Target, a P-II family nitrogen regulator from Aeriscardovia sp.: MMMVEAIVRVEKLEEVKKCMAGLGINGFTISSCFGYGEEEGPREEYRGRRYDSDLIERMKVEVVCGSVEEATAISSSLSDALSTGRPGDGMVFSFPLSSYSKIRK

Starting binder, a nanobody (VHH) of 114 residues: QVQLVESGGGLVQAEGSLRLSCLVSGDISGYAYMGWYRQAPGKQREFVARIYNNGDTNYADSVRGRFTISKDNSKKTLYLQMGSLQPEDTAVYYCRLAGFGDYWGQGTQVTVSS

The site is largely helical. One stretch of the target supplies Glu15, Lys18, Cys19, Gly22 and Leu23, followed by loop residues Gly24 and Ile25; another supplies Glu69, Glu70, Ala73, Ser76, Ser77, Asp80 and Ala81. Numbering is sequential along each chain, with no antibody scheme. All structures and binding outcomes here come from computation, and none is measured. Each design is compared with the parent, the best design up to that point.

With aspartate in place of Asn54 and tyrosine in place of Phe100, the binder is predicted to hold the target more tightly. In CDR2, Asp54 forms a salt bridge with the target's Lys18, which asparagine only rests against. In CDR3, Tyr100 keeps the target's Leu23 and Glu70, trades Ile25 for Ala73, and adds a hydrogen bond to the Leu23 backbone. The binder's Arg96 loses its hydrogen bond to Ser76. Either change could account for the gain, and both carry forward as the new parent.

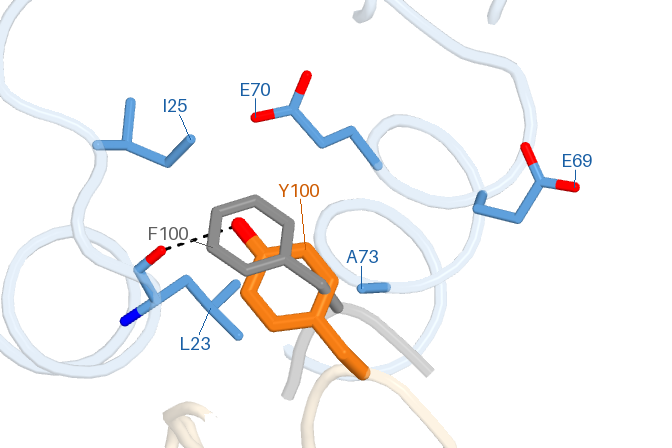
Tyrosine in place of Phe100 beside Leu23, Glu70 and Ala73, with the old side chain gray, the new one orange and target residues blue. These views use one predicted model apiece and draw its polar contacts as dashes; the text counts only contacts that most of the models share.

Glutamine in place of Tyr52 likely disfavors complex formation, and strongly. In the parent, this CDR2 ring lies against the target's Lys18, a common way to cover a lysine's hydrocarbon stem. Glutamine probably offers too little flat surface for that, and the design has no reliably modelled position on the target. Tyr52 stays.

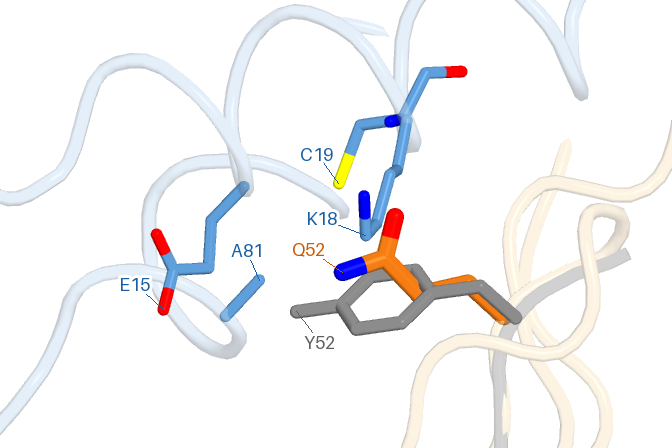
Glutamine in place of Tyr52, laid onto the parent's pose, near the target's Glu15, Lys18 and Cys19.

The predicted outcome of glutamate in place of Asp54 is no real change in binding. The longer acid still touches the target's Lys18 but no longer forms the salt bridge. That pairing therefore seems dispensable, perhaps because the binder's Asp56 also pairs with Lys18. The parent keeps Asp54.

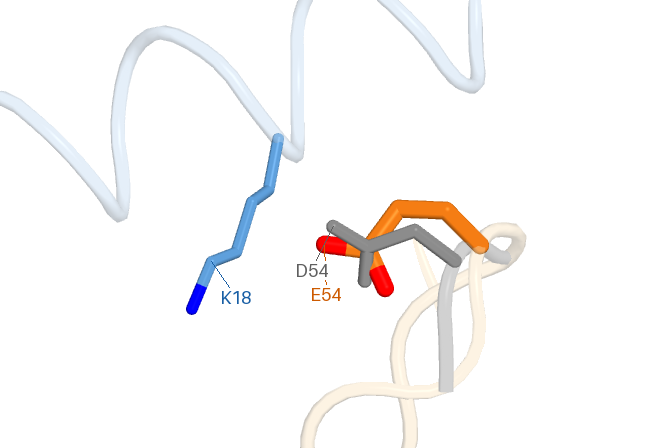
Glutamate in place of Asp54, with the target's Lys18.

The computed affinity conferred by glutamine in place of Ala32 trails far behind the parent's. Alanine's methyl group, in CDR1, fits against the target's Cys19 and Leu23. A longer, polar side chain probably finds neither room nor partners in this nonpolar spot. No trustworthy complex emerges, and Ala32 remains.

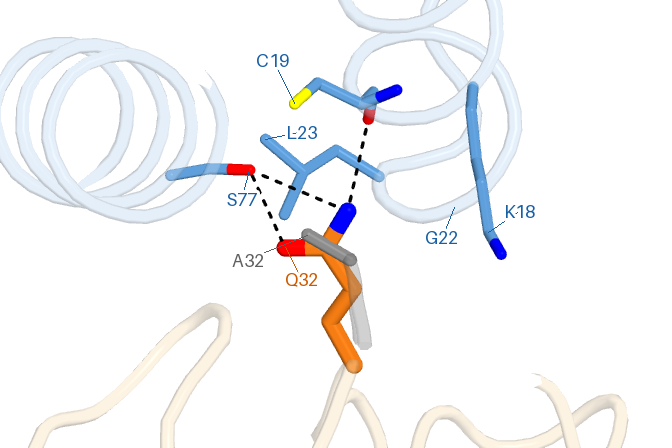
Glutamine in place of Ala32, near the target's Cys19, Gly22 and Leu23.

Isoleucine in place of Tyr31 is expected to render the binder no more or less sticky toward the target. This CDR1 position hydrogen-bonds to the target's Gly22 backbone to backbone, which isoleucine does just as tyrosine does. The binder's Tyr100 also picks up a hydrogen bond to Glu70, without evident benefit. The change is not kept.

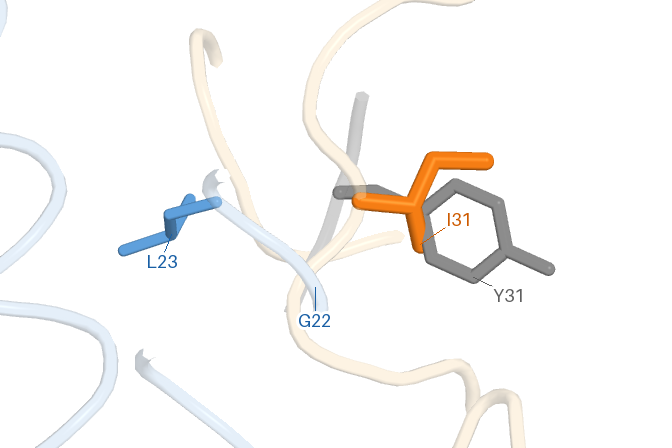
Isoleucine in place of Tyr31, beside the target's Gly22 and Leu23.

With asparagine in place of Tyr33 and phenylalanine in place of Tyr100, the binder is predicted to bind far more loosely. In the parent, Tyr33 of CDR1 touches the target's Cys19, Ser77 and Ala81 and hydrogen-bonds to Asp80 and the Ser77 backbone. Asparagine is probably too short to span these, while phenylalanine lacks the hydroxyl of Tyr100. The design cannot be placed with confidence and the two effects are not separated, although the starting binder does dock with Phe100. Both tyrosines stay.

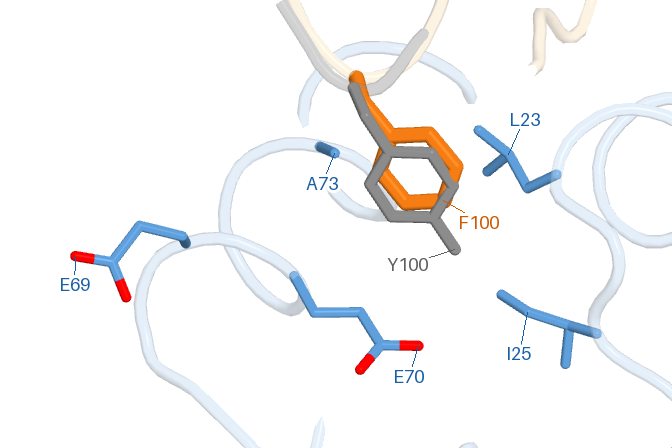
Phenylalanine in place of Tyr100, near the target's Leu23, Ile25, Glu70 and Ala73.

Leucine in place of Arg96 likely works heavily against complex formation. This CDR3 arginine lies against the target's Asp80 and forms a salt bridge with it. Leucine cannot balance that charge and would set a hydrocarbon beside the carboxylate, which may be why no convincing binding mode appears. Arg96 is retained.

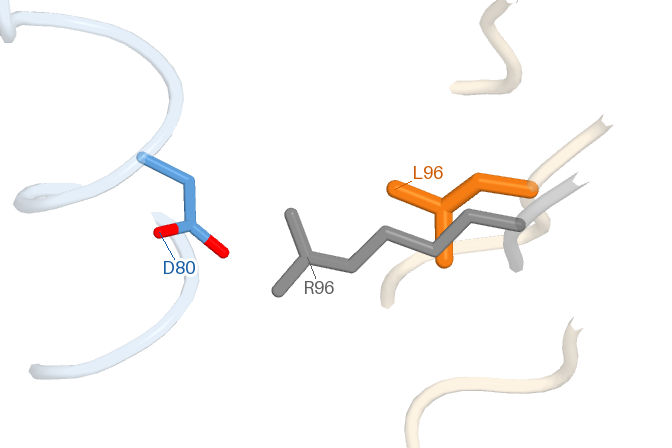
Leucine in place of Arg96, with the target's Asp80.

The predicted outcome of lysine in place of Arg50 is a large loss of binding. Arg50, in CDR2, forms a salt bridge with the target's Asp80, hydrogen-bonds to its backbone and touches Ala81. Lysine preserves the charge, yet its complex is too uncertain to read. The position appears to need arginine's reach and its broad guanidinium group, which can engage several acceptors at once. The parent is unchanged.

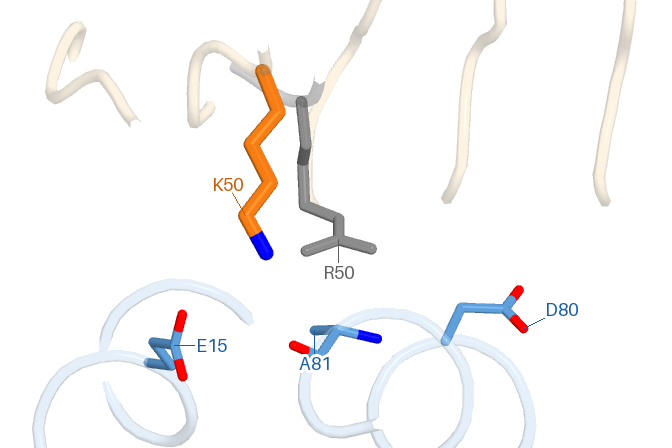
Lysine in place of Arg50, near the target's Glu15, Asp80 and Ala81.

The modelled affinity conferred by leucine in place of Tyr31 about equals the parent's. The main-chain hydrogen bond to the target's Gly22 again survives. With tyrosine, isoleucine and leucine faring alike, the backbone seems to do the work here. Tyr31 stays.

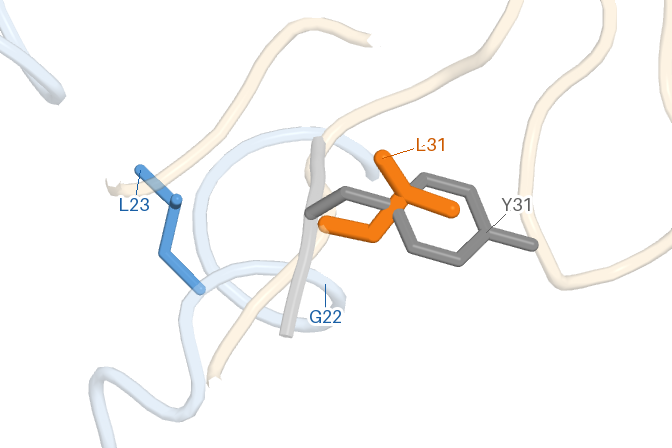
Leucine in place of Tyr31, beside the target's Gly22 and Leu23.

Aspartate in place of Tyr100 is expected to make the binder less sticky toward the target. The ring's contacts with the target's Leu23, Glu70 and Ala73 and the hydrogen bond to the Leu23 backbone give way to faint contact with Leu23, Glu69 and Ala73. A short acid covers little surface and is probably unwelcome near two glutamates. New hydrogen bonds from the binder's Arg96 and Asp102 to the target's Ser76 do not make up the loss, and the change is dropped.

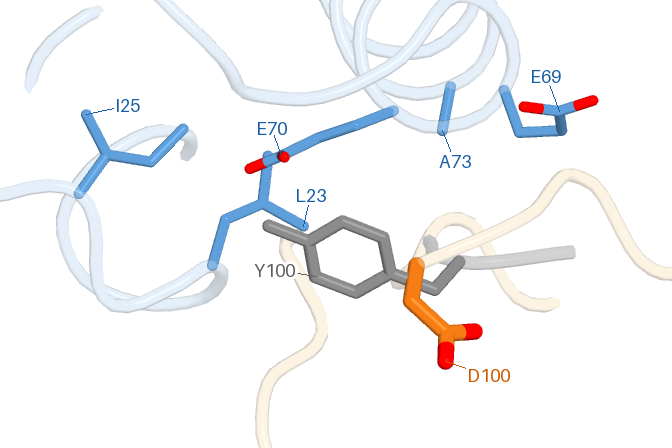
Aspartate in place of Tyr100, near the target's Leu23, Glu69, Glu70 and Ala73.

With lysine in place of Gly30, the binder is predicted to grip the target more tightly. Glycine, in CDR1, only grazes the target's Gly22, and lysine grazes both Gly22 and Leu23. Such light contact does not explain the gain. Replacing glycine may steady the loop, or a positive charge may suit this acid-rich site. Lys30 joins the parent.

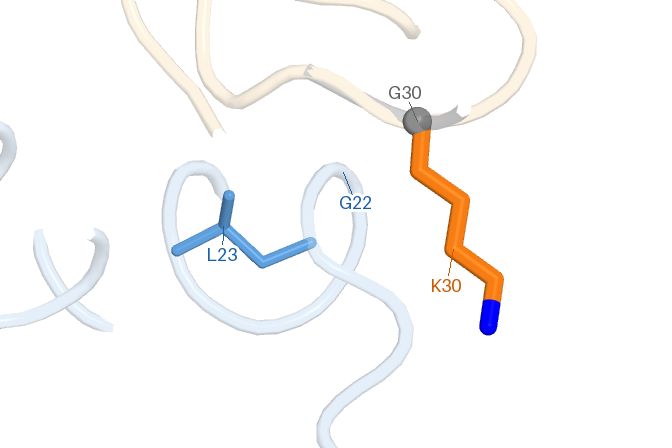
Lysine in place of Gly30, beside the target's Gly22 and Leu23.

Proline in place of Ala98, together with asparagine in place of Tyr100, likely disfavors complex formation by a wide margin. In the parent, Ala98 just brushes the target's Ser77, while Tyr100 covers Leu23, Glu70 and Ala73. Proline could distort CDR3, and asparagine gives up the ring. With no dependable model of the complex, neither can be singled out, and neither carries forward.

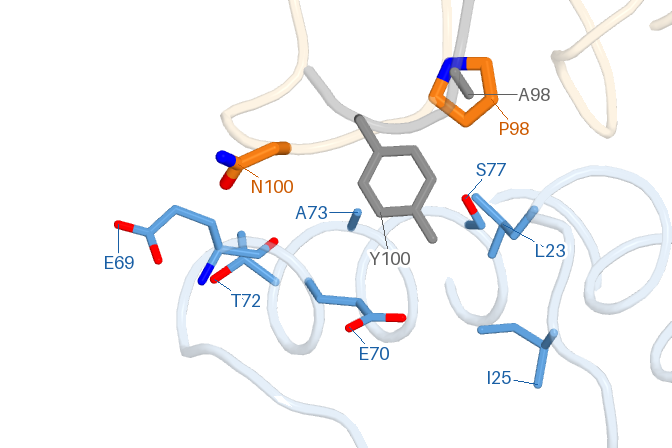
Proline in place of Ala98 and asparagine in place of Tyr100, near the target's Leu23, Glu70, Ala73 and Ser77.

The computed outcome of asparagine in place of Tyr33 with glutamate in place of Asp56 is a steep loss of binding. The first removes the ring that reaches the target's Cys19, Ser77, Asp80 and Ala81. The second lengthens a CDR2 acid that touches Lys18 and forms a salt bridge with it. Both designs carrying Asn33 lack a credible docked position, which casts suspicion on it, but each has a second change. The parent stands.

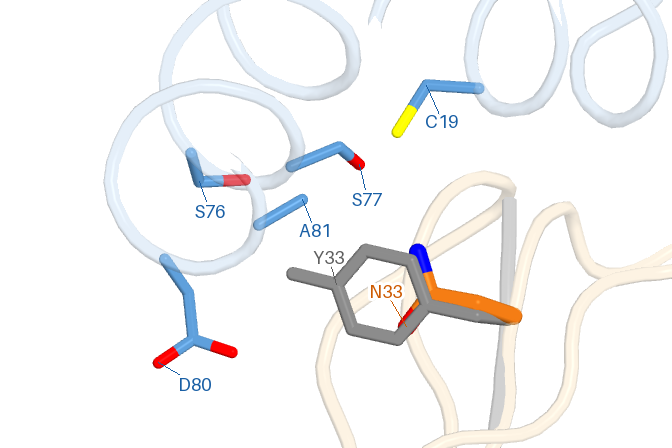
Asparagine in place of Tyr33, laid onto the parent's pose, near the target's Cys19, Ser77, Asp80 and Ala81.

The predicted affinity conferred by threonine in place of Tyr52 and lysine in place of Arg96 falls far short of the parent's. Threonine takes away the ring lying on the target's Lys18, and lysine keeps the charge facing Asp80 but alters its reach and shape. The binder's placement is unresolved, so this design cannot show whether either change is tolerable alone. Both are discarded.

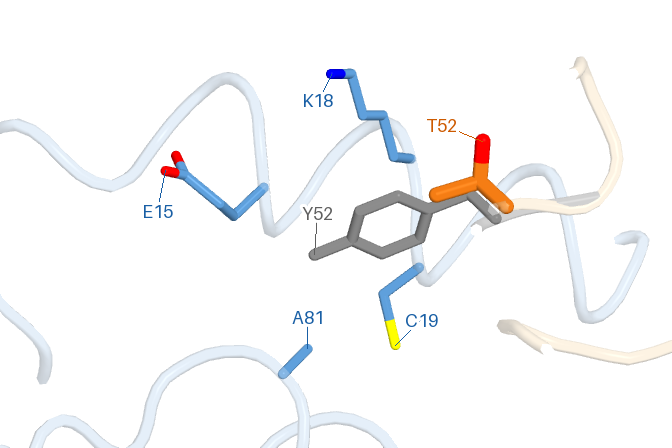
Threonine in place of Tyr52, near the target's Glu15, Lys18 and Cys19.

Proline in place of Tyr33 is expected to leave the binder much less sticky toward the target. Proline has neither the aromatic surface that meets the target's Cys19, Ser77 and Ala81 nor a hydroxyl for hydrogen bonding, and no well-defined complex results. This single change supports the importance of Tyr33, though proline may also disturb the backbone. The tyrosine remains.

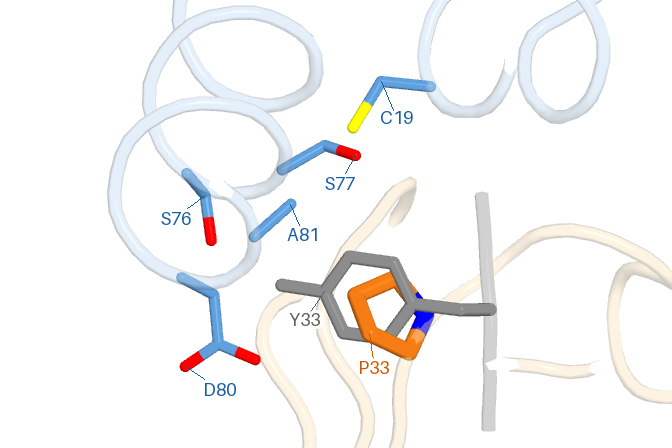
Proline in place of Tyr33, near the target's Cys19, Ser77, Asp80 and Ala81.

With leucine in place of Ala98, the binder is predicted to bind more tightly. Where alanine hardly reaches the target's Ser77, leucine lies against Ser76, Ser77 and Asp80, apparently filling spare room along the helix. Its neighbors adjust: the binder's Lys30 settles against Leu23, and Tyr33 trades close contact with Ser77 for Asp80 and gains a hydrogen bond to the Ala81 backbone. The binder's Asn53 loses its contact with Gly22, and Arg96 its packing against Asp80, though that salt bridge persists. Leu98 enters the parent.

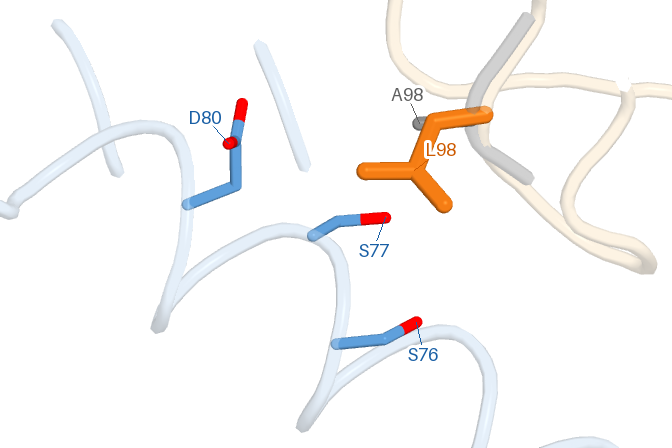
Leucine in place of Ala98, against the target's Ser76, Ser77 and Asp80.

Threonine in place of Leu98 likely disfavors complex formation sharply. It only skims the target's Ser76 and Ser77 and does not reach Asp80. The binder's Lys30 also loses its close contact with Leu23, as does Tyr33 with Asp80. Leucine's longer nonpolar side chain seems to suit this spot better than a short, branched, polar one, even beside two serines. Leu98 stays.

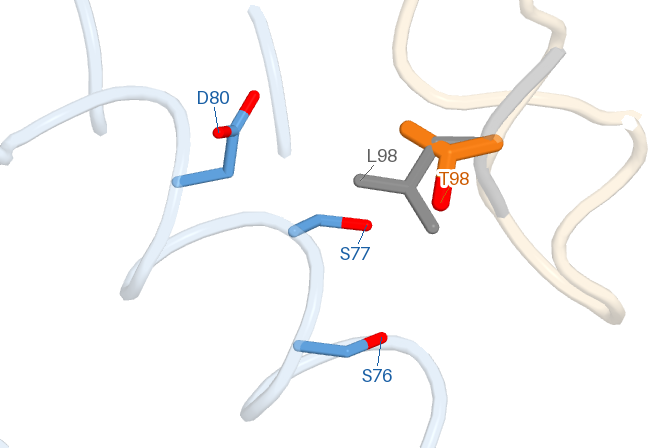
Threonine in place of Leu98, near the target's Ser76, Ser77 and Asp80.

The best design overall carries Lys30, Asp54, Leu98 and Tyr100. It is predicted to bind far better than the starting binder, with a confidently modelled interface.

Its sequence: QVQLVESGGGLVQAEGSLRLSCLVSGDISKYAYMGWYRQAPGKQREFVARIYNDGDTNYADSVRGRFTISKDNSKKTLYLQMGSLQPEDTAVYYCRLLGYGDYWGQGTQVTVSS

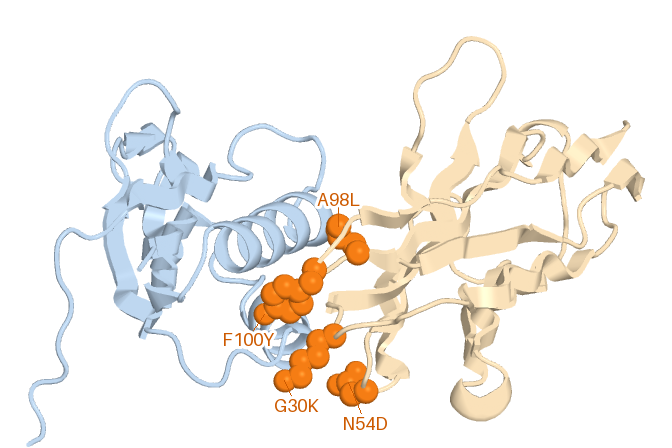
The whole final complex, with the target pale blue, the binder pale orange and side chains that differ from the start as orange spheres.

For this target, the predictions favor a binder that surrounds Asp80, with arginines at positions 50 and 96 for salt bridges and tyrosines at 33 and at the untested framework position 37 for hydrogen bonds. They favor an aromatic ring at 52 against the target's Lys18, with acids nearby at 54 and 56, and either acid serves at 54. A small side chain at 32 suits the target's Cys19 and Leu23, leucine at 98 covers Ser76 and Ser77, and tyrosine at 100 spans Leu23, Glu70 and Ala73. Lysine is favored over glycine at 30, for unclear reasons, while 31 works through its backbone and accepts all the large side chains tried.

The predictions argue against shrinking the rings at 33, 52 and 100, a long polar side chain at 32, threonine at 98, an acid at 100 near the target's glutamates, and an uncharged residue at 96. At position 50, even lysine is predicted to be a poor substitute for arginine.